# Reshaping a minibinder against ribosomal RNA methyltransferase H

Our target is ribosomal RNA large subunit methyltransferase H from an unclassified Anderseniella.

Target sequence: MKLTIAAIGRMKAGPMAELVDTYAQRTRQVGRQAGISALNVVDFAESRKTSASARAAEEAALLIDAAPSGAVLIVLDERGKSFNTAEFAGIIKKELESGTQDLVFAVGGPDGHAPEIRKNARYMVSFGHMTWPHMLARVLLAEQIYRVVTILVNHPYHRD

Starting minibinder: SDAEVQREFLSILDLAENGRVAEAQRLAQAFLDRYGNNRENEQYARAAHVLFPLVPLYVKSAQ

Predicted starting complex, target first:
């Protein structure tokens, strides 16, 4: 199964971008035993439309189009269900057992998500009880995915 | 209170990005001392563990 983070906002070169790449590489290395071959990160420029709703709608179309046919879409939204690490691991494990080929995590821009993306989501999830700036949410998601994959293969990175 | 903790967290990263790495490192340690054992706010401790190791790396970017 291939994992993809599809995110609104170009991350500039530097330590944050390198950390996201590090977690993507680690996820591939550790996840190979569990049938997880990659964590790809695709970003898109923020919409330049004049209204928040118009920006979010344009951005939603980009995120939906980033998901290949038959992909399962997980939308990160503060209004989604709050999941702990074990619950996230349960989602990934369930999709692996179902034969899902592509699992896509959608991270919105500063205006949040348009309603259209919710109609395409298999899961609507929140990342903790705090609203993170969208660039930091991407970094924390990449680490969370790596942590979940380490749980699936009993790697010592995660400790309860 | 959550908005206040988040603002403090973000200010530490902003200092590092603006080349004030030594100050950012001291504030990162103080943040962990204050919030790192807060069981109700484990996400602050986890986020700090993930993100604050970036702080010293900004020294190379600031030169």

Every structure and every verdict on binding here comes from computation rather than experiment.

## 1. Phe9→Ile/Arg46→Lys/Val50→Phe/Leu51→Phe

Binder Phe9 rests on target Trp132, and binder Arg46 lies against the target's like-charged Arg147. Binder Val50 and Leu51 together cover target Leu136, Val139, Leu140 and Glu143. Are these mutations likely to make the binder stickier?

No, predicted binding is about unchanged, and the starting design remains the running best. Ile9 keeps its partner and both new rings reach target Leu140, but Lys46 has no steady contact and binder Gln43 loses its hydrogen bond. Gains and losses may cancel.

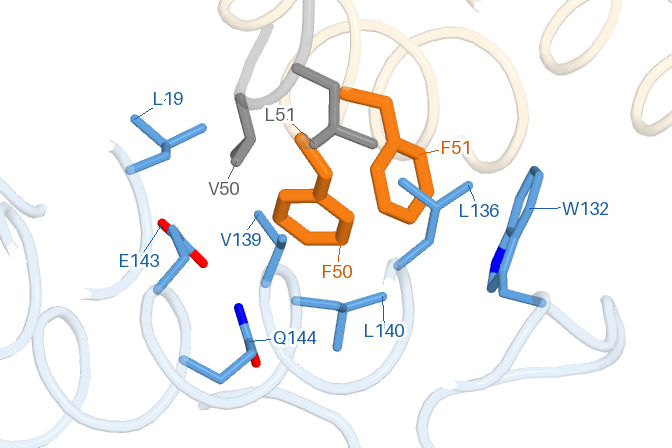
Val50→Phe/Leu51→Phe, with old side chains in gray, new ones in orange and target residues, including Trp132, Leu136 and Leu140, in blue. Here and below, any dashes link polar atoms that lie close in one sampled model; only those that persist from model to model count as bonds in the text.

## 2. Phe9→Asp/Leu54→Trp/Leu57→Val

Binder Phe9 meets target Trp132, while binder Leu54 sits on target Pro15, Met16 and Leu19, sharing the proline with binder Leu57. Would this change mature affinity?

No, predicted affinity erodes badly, and no reliable pose emerges. Aspartate plausibly suits a hydrophobic contact poorly, and tryptophan may crowd the leucine's site, but we cannot separate the effects.

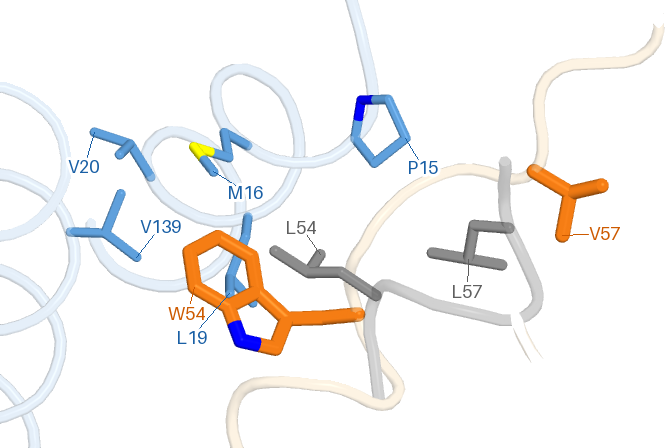
Leu54→Trp/Leu57→Val laid onto the earlier pose, beside target Pro15, Met16 and Leu19.

## 3. Leu10→Arg/Arg46→Tyr/Ala47→Glu/Leu51→Pro

Binder Leu10 and Arg46 touch target Pro133 and Arg147, respectively. Binder Ala47 and Leu51 face the target's Trp132, Leu136, Val139 and Leu140. Is this version a better binder than the running best?

No, it is predicted to be far poorer, and its placement is uncertain. Proline probably disrupts the binder's third helix, and the new charges would have to shed water against nonpolar surfaces.

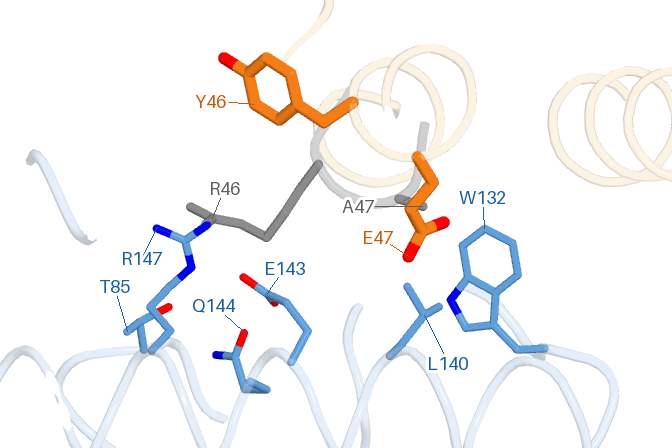
Arg46→Tyr/Ala47→Glu superimposed on the earlier pose, near target Trp132, Leu140 and Arg147.

## 4. Arg46→Tyr/Leu54→Phe

Aromatic rings replace binder Arg46, next to target Arg147, and binder Leu54, on target Pro15, Met16 and Leu19. Should we expect a stickier binder?

No, it is likely much less sticky, with no dependable bound structure. Any relief from removing the like charge seems outweighed, perhaps because a rigid ring fits poorly at one or both sites.

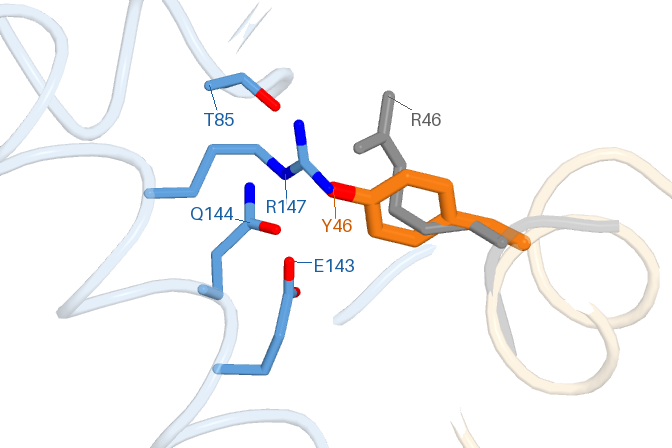
Arg46→Tyr laid onto the earlier pose, with target Thr85, Glu143, Gln144 and Arg147.

## 5. Gln43→Phe/Leu54→Ala

Binder Gln43 hydrogen-bonds to the backbone of target His129, and binder Leu54 covers the target patch around Met16. Would this pair count as affinity-maturing?

No, computed affinity falls sharply, and the binder cannot be placed with confidence. Phenylalanine's side chain cannot make that hydrogen bond, and alanine probably leaves the patch underfilled.

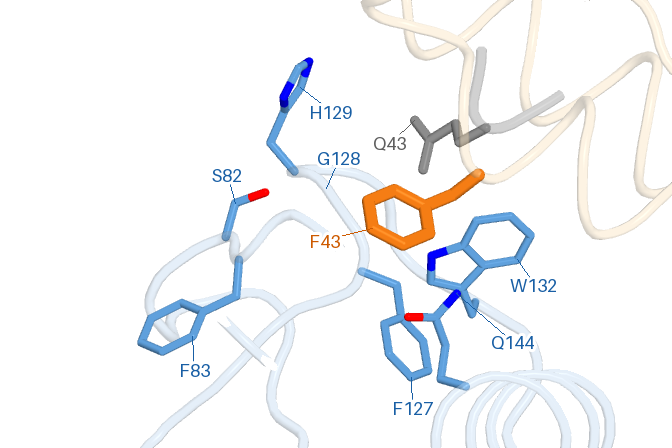
Gln43→Phe near target Phe127, Gly128, His129 and Trp132.

## 6. Gln43→Val/Leu54→Ala

Alanine again replaces binder Leu54 on the Met16 patch of the target, while valine replaces the binder glutamine that bonds to target His129. Does this version bind better than the running best?

No, it is predicted to bind far more poorly, again without a trustworthy pose. The shared alanine is a natural suspect, but both steps also remove a polar side chain at binder position 43.

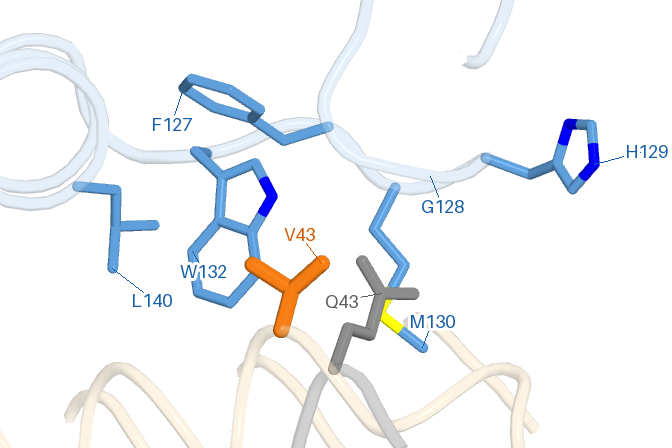
Gln43→Val beside target His129, Met130 and Trp132.

## 7. Gln6→His/Gln43→Leu/Leu54→Gly/Leu57→Arg

Binder Gln6 and Gln43 meet the target loop at Met130 and His129, respectively, and binder Leu54 and Leu57 share target Pro15. Is this set likely to add stickiness?

No, the binder is likely less sticky, and its contacts are unresolved. Glycine removes a packing side chain and tends to loosen helices, so it may contribute.

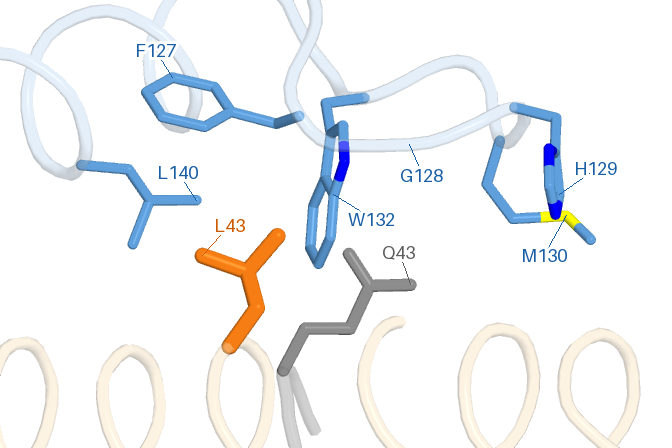
Gln43→Leu against the target loop around Gly128, His129 and Met130.

## 8. Gln43→Leu/Val50→Ala/Leu54→Lys

Binder Gln43 bonds to target His129, binder Val50 touches target Leu140 and Glu143, and binder Leu54 covers target Pro15, Met16 and Leu19. Would these mutations mature affinity?

No, modelled affinity drops steeply, with no convincing pose. Shrinking one hydrophobic contact, charging another and removing a hydrogen bond could each weaken the helix's hold.

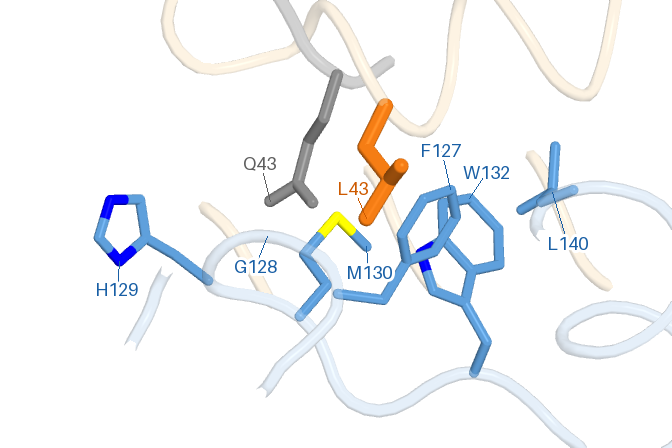
Gln43→Leu overlaid on the earlier pose, near target His129, Met130 and Trp132.

## 9. Leu51→His/Leu57→Asn/Ser61→Asn

Binder Leu51 nestles among target Leu136, Val139 and Leu140. Binder Leu57 leans on target Pro15, which binder Ser61 only grazes. Is this the better binder?

No, the prediction is a far poorer one, with no settled position. Both leucines become polar, which probably suits their nonpolar partners badly.

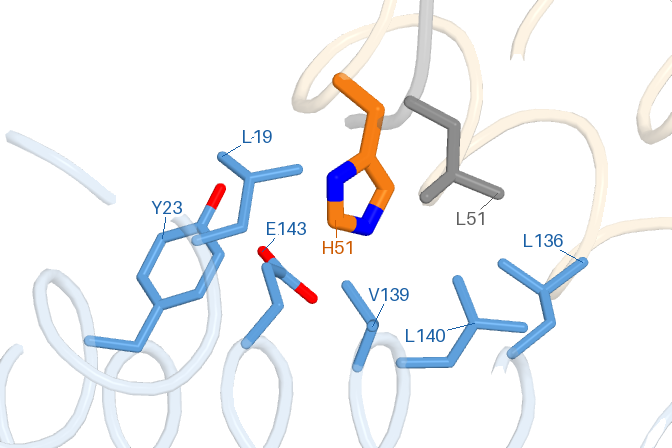
Leu51→His among target Leu136, Val139 and Leu140.

## 10. Gln43→Glu/Leu54→Glu/Leu57→Ile

Binder Gln43 bonds to the backbone of target His129, while binder Leu54 and Leu57 lie on the target helix that carries Pro15. Is the new trio likely to be stickier?

No, it is likely less sticky, so the starting design stays. Without a reliable pose we can only infer that charge is unwelcome on Leu54's hydrophobic site. That tells us little about Glu43 alone.

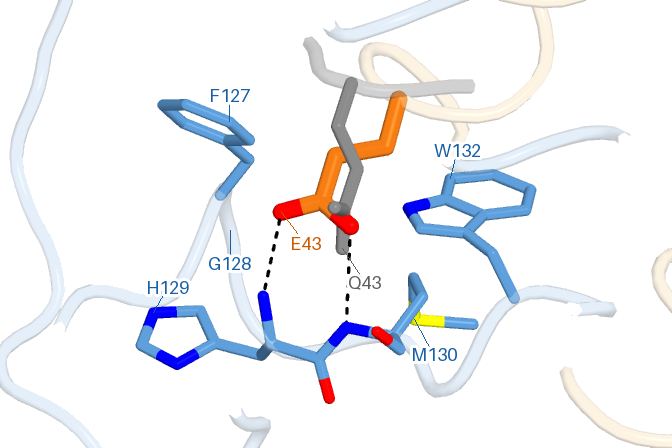
Gln43→Glu beside target Gly128, His129 and Met130.

## 11. Phe9→Tyr/Gln43→Arg

Binder Phe9, on target Trp132, gains a hydroxyl, and binder Gln43, bonded to target His129, becomes longer and positive. Would we call this affinity-maturing?

Yes, predicted affinity rises greatly, and this becomes the running best. Tyr9 touches target Trp132 and Leu136, and Arg43 lies along target Met130. The binder shifts: its Glu42 now meets target Asn84 and bonds to the backbone of Thr85, while its Arg46 leaves target Arg147. New anchoring and less repulsion may explain the gain, though neither mutation can claim it alone.

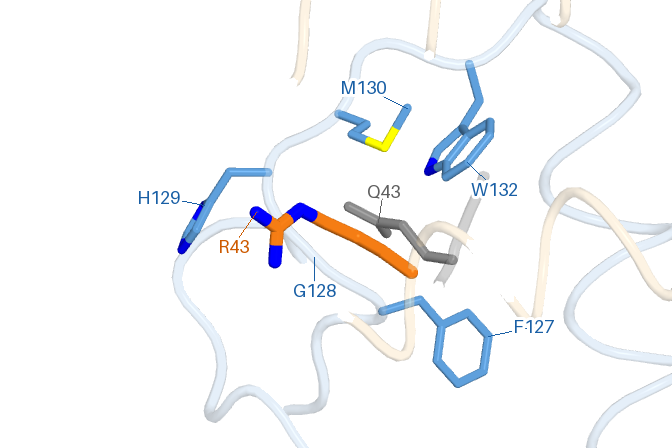
Gln43→Arg with target His129, Met130 and Trp132.

## 12. Tyr9→His/Glu42→Leu

Binder Tyr9 spans target Trp132 and Leu136. Binder Glu42 touches target Asn84 and hydrogen-bonds to the backbone and side chain of Thr85. Does this version outdo the running best?

No, it is predicted to bind far more poorly. His9 keeps only Trp132, Leu42 keeps only Asn84, and binder Arg46 loses its bond to the backbone of target Phe127. Leucine's side chain cannot accept hydrogen bonds and histidine offers a smaller ring, so both may cost something.

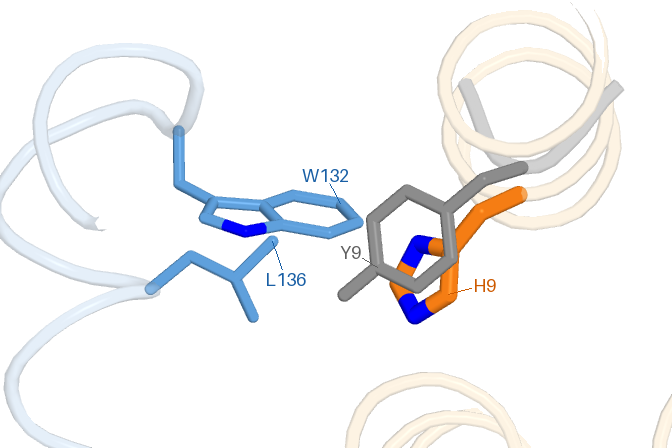
Tyr9→His beside target Trp132 and Leu136.

## 13. Gln6→Leu/Glu42→Ser/Tyr58→Val

Binder Gln6 touches target Thr131, binder Glu42 holds target Asn84 and Thr85, and binder Tyr58 rests on target Pro15. Are these mutations likely to increase stickiness?

No, the binder is likely much less sticky, and its pose becomes uncertain. Serine may be too short to reach Thr85, and valine offers the proline less surface than a ring does.

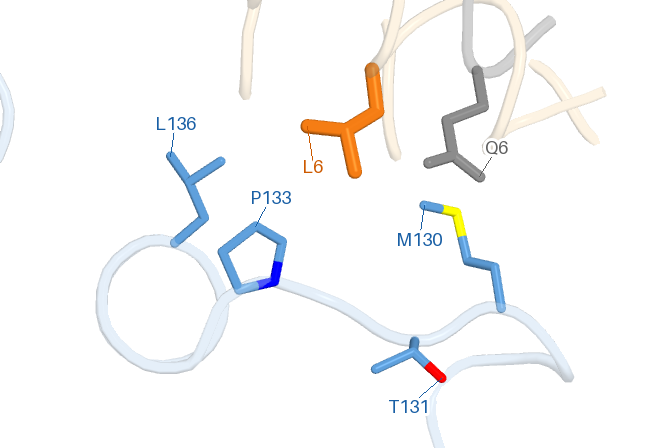
Gln6→Leu near target Met130, Thr131 and Pro133.

## 14. Leu13→Val/Arg46→Ala/Ala47→Val/His49→Gln

Binder Arg46 now hydrogen-bonds to target Gln144 and the backbones of Phe83 and Phe127, and binder His49 bonds to target Arg147. Binder Leu13 and Ala47 touch target Met16 and Trp132, respectively. Would this set mature affinity?

No, computed affinity erodes. Val47 adds contact with target Leu140, but Val13, Ala46 and Gln49 only brush the target. The lost hydrogen bonds probably matter more than the added packing.

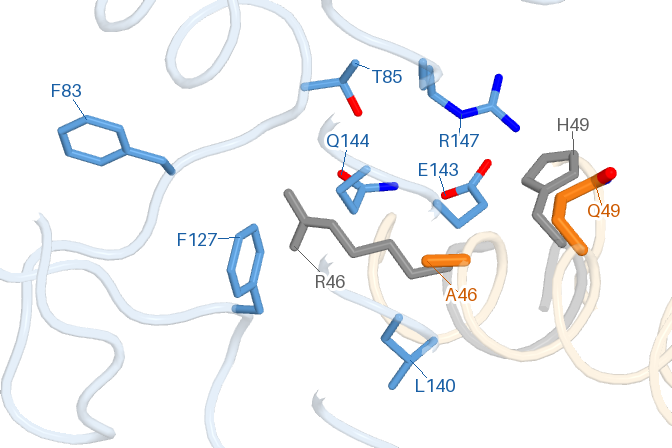
Arg46→Ala/His49→Gln with target Phe83, Phe127, Gln144 and Arg147.

## 15. Tyr9→Phe/Arg43→Gln/Ala47→Asn

Binder Tyr9 covers target Trp132 and Leu136, binder Arg43 lies on target Met130, and binder Ala47 also meets Trp132. Is this a better binder than the running best?

No, it is modelled as far poorer. Asn47 reaches target Leu140, but Phe9 loses Leu136 and Gln43 scarcely meets the loop. The pose moves, and binder Glu42 gives up its packing on target Asn84 and its backbone bond to Thr85. These mutations appear to undo much of the arrangement from step 11.

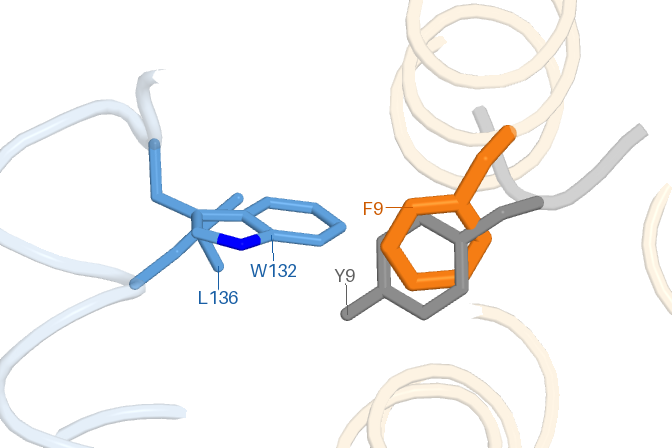
Tyr9→Phe next to target Trp132 and Leu136.

## 16. Arg43→Glu/Ala47→Lys/Ser61→Tyr

Binder Arg43 and Ala47 touch target Met130 and Trp132, respectively, and binder Ser61 hardly reaches target Pro15. Is this combination likely to be stickier?

Yes, it is likely stickier, and it becomes the running best. Glu43 hydrogen-bonds to the backbone of target His129 and Met130. Lys47 stretches along target Met130 and Trp132 and bonds to the backbone of Thr131, while Tyr61 covers target Gly14 and Pro15. A carboxylate can accept bonds from backbone amides and lysine can donate to a carbonyl, so the pair plausibly complements this loop, although the new ring may share the credit.

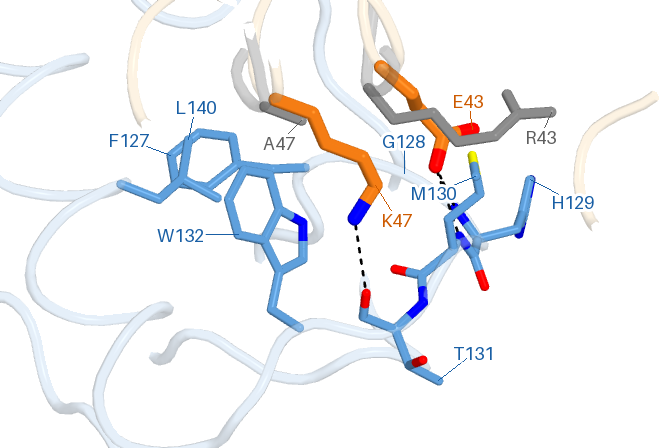
Arg43→Glu/Ala47→Lys along target His129, Met130, Thr131 and Trp132.

## 17. Tyr9→Phe/Asn18→Asp/Ala30→Arg/Tyr44→Gln

Binder Tyr9 sits on target Trp132 and Leu136, and binder Tyr44 on target Met130. Binder Asn18 and Ala30 have no lasting target contact. Would this change mature affinity?

Yes, predicted affinity improves, and we carry all four mutations forward. Phe9 keeps both partners, so the hydroxyl seems dispensable in this setting. Gln44 only skims Met130, and Asp18 and Arg30 still make no steady contact. The contacts do not explain this gain.

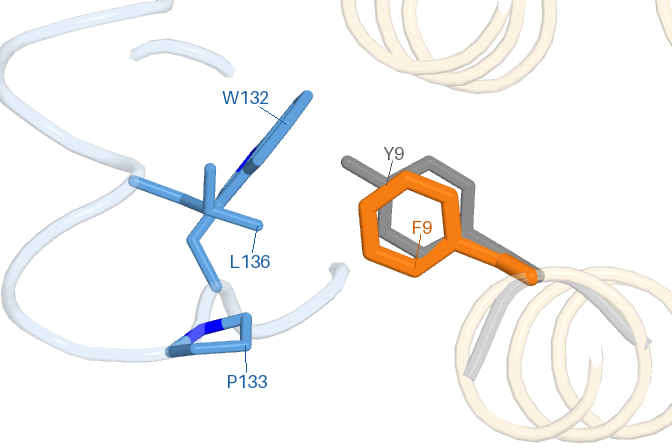
Tyr9→Phe with target Trp132, Pro133 and Leu136.

## 18. Glu17→Leu/Lys47→Val/Leu57→Ile/Tyr61→Phe

Binder Lys47 lies on target Met130 and Trp132 and bonds to Thr131. Binder Glu17 grazes target Met16, and binder Leu57 and Tyr61 together cover target Gly14, Pro15, Glu18 and Leu19. Does this version bind better than the running best?

No, it is expected to bind far more poorly. Ile57 and Phe61 retain their partners, while Leu17 finds none. Val47 touches target Trp132 and Leu140 but loses Met130 and the backbone bond, which makes it the likeliest cause, though it is not tested alone.

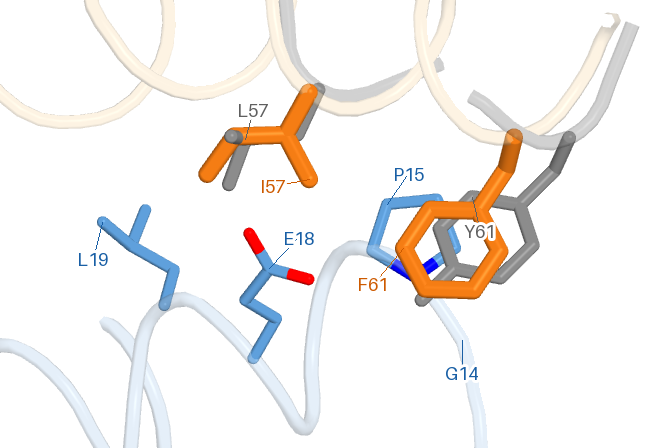
Leu57→Ile/Tyr61→Phe beside target Gly14, Pro15, Glu18 and Leu19.

## 19. Glu42→Gln/Arg46→Thr/Lys47→Ile/Tyr58→Val

Binder Glu42 bonds to target Thr85, binder Arg46 to target Phe83 and Gln144, and binder Lys47 to target Thr131. Binder Tyr58 rests on target Pro15. Is this set likely to make the binder stickier?

No, it is likely less sticky, and the running best stands. Gln42 and Thr46 keep bonds to the side chains of Thr85 and Gln144, Ile47 lies on target Met130, Trp132 and Leu140, and Val58 keeps Pro15. Yet binder positions 42, 46 and 47 all lose their bonds to the target backbone, which probably accounts for the decline.

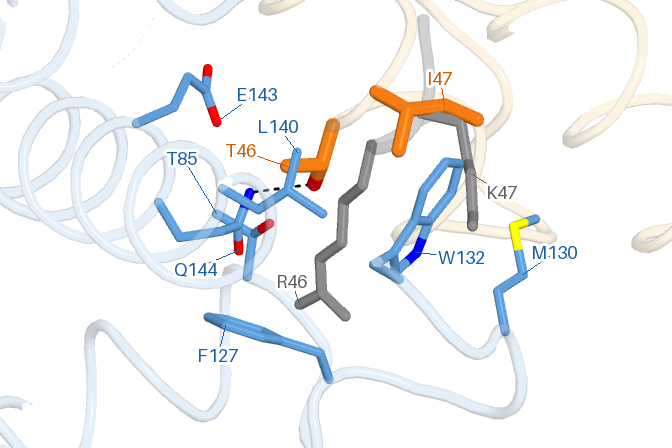
Arg46→Thr/Lys47→Ile among target Met130, Trp132, Leu140 and Gln144.

## What does this target want?

The best design overall comes from step 17. It has a confidently modelled interface and is predicted to bind far better than the start, from which it differs by Asn18→Asp/Ala30→Arg/Gln43→Glu/Tyr44→Gln/Ala47→Lys/Ser61→Tyr.

Final sequence: SDAEVQREFLSILDLAEDGRVAEAQRLAQRFLDRYGNNRENEEQARKAHVLFPLVPLYVKYAQ

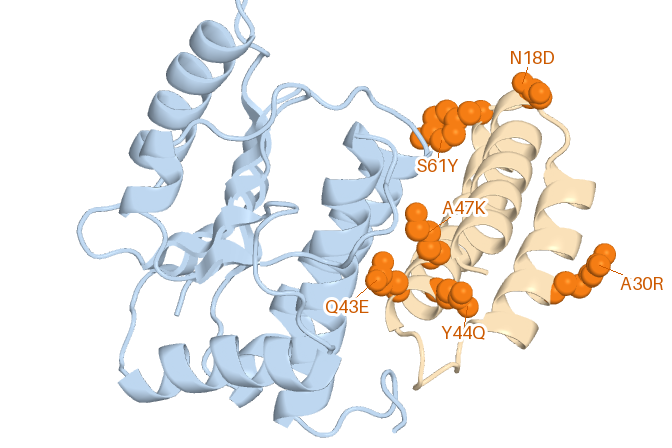
The final complex, with the target in pale blue, the binder in pale orange and side chains that differ from the start as orange spheres.

The predictions favor long, charged side chains that reach the target's backbone. Binder Glu42, Glu43, Arg46 and Lys47 do so at target Thr85, His129 and Met130, Phe83, and Thr131, respectively. Binder Gln6 and His49 add hydrogen bonds to target Thr131 and Arg147.

They also favor hydrophobic cover on two target surfaces. Around target Trp132, Leu136 and Leu140, that means phenylalanine or tyrosine at binder position 9 and a nonpolar residue at 50. Around target Pro15, Met16 and Leu19, it means binder Leu54 and Leu57, backed by aromatic rings at 58 and 61.

The predictions disfavor replacing binder Leu54, putting a polar residue or proline at 51, shortening Arg46, or trading Glu42 or Lys47 for side chains that cannot keep their backbone bonds. Because every step changes several residues, each of these preferences remains an inference.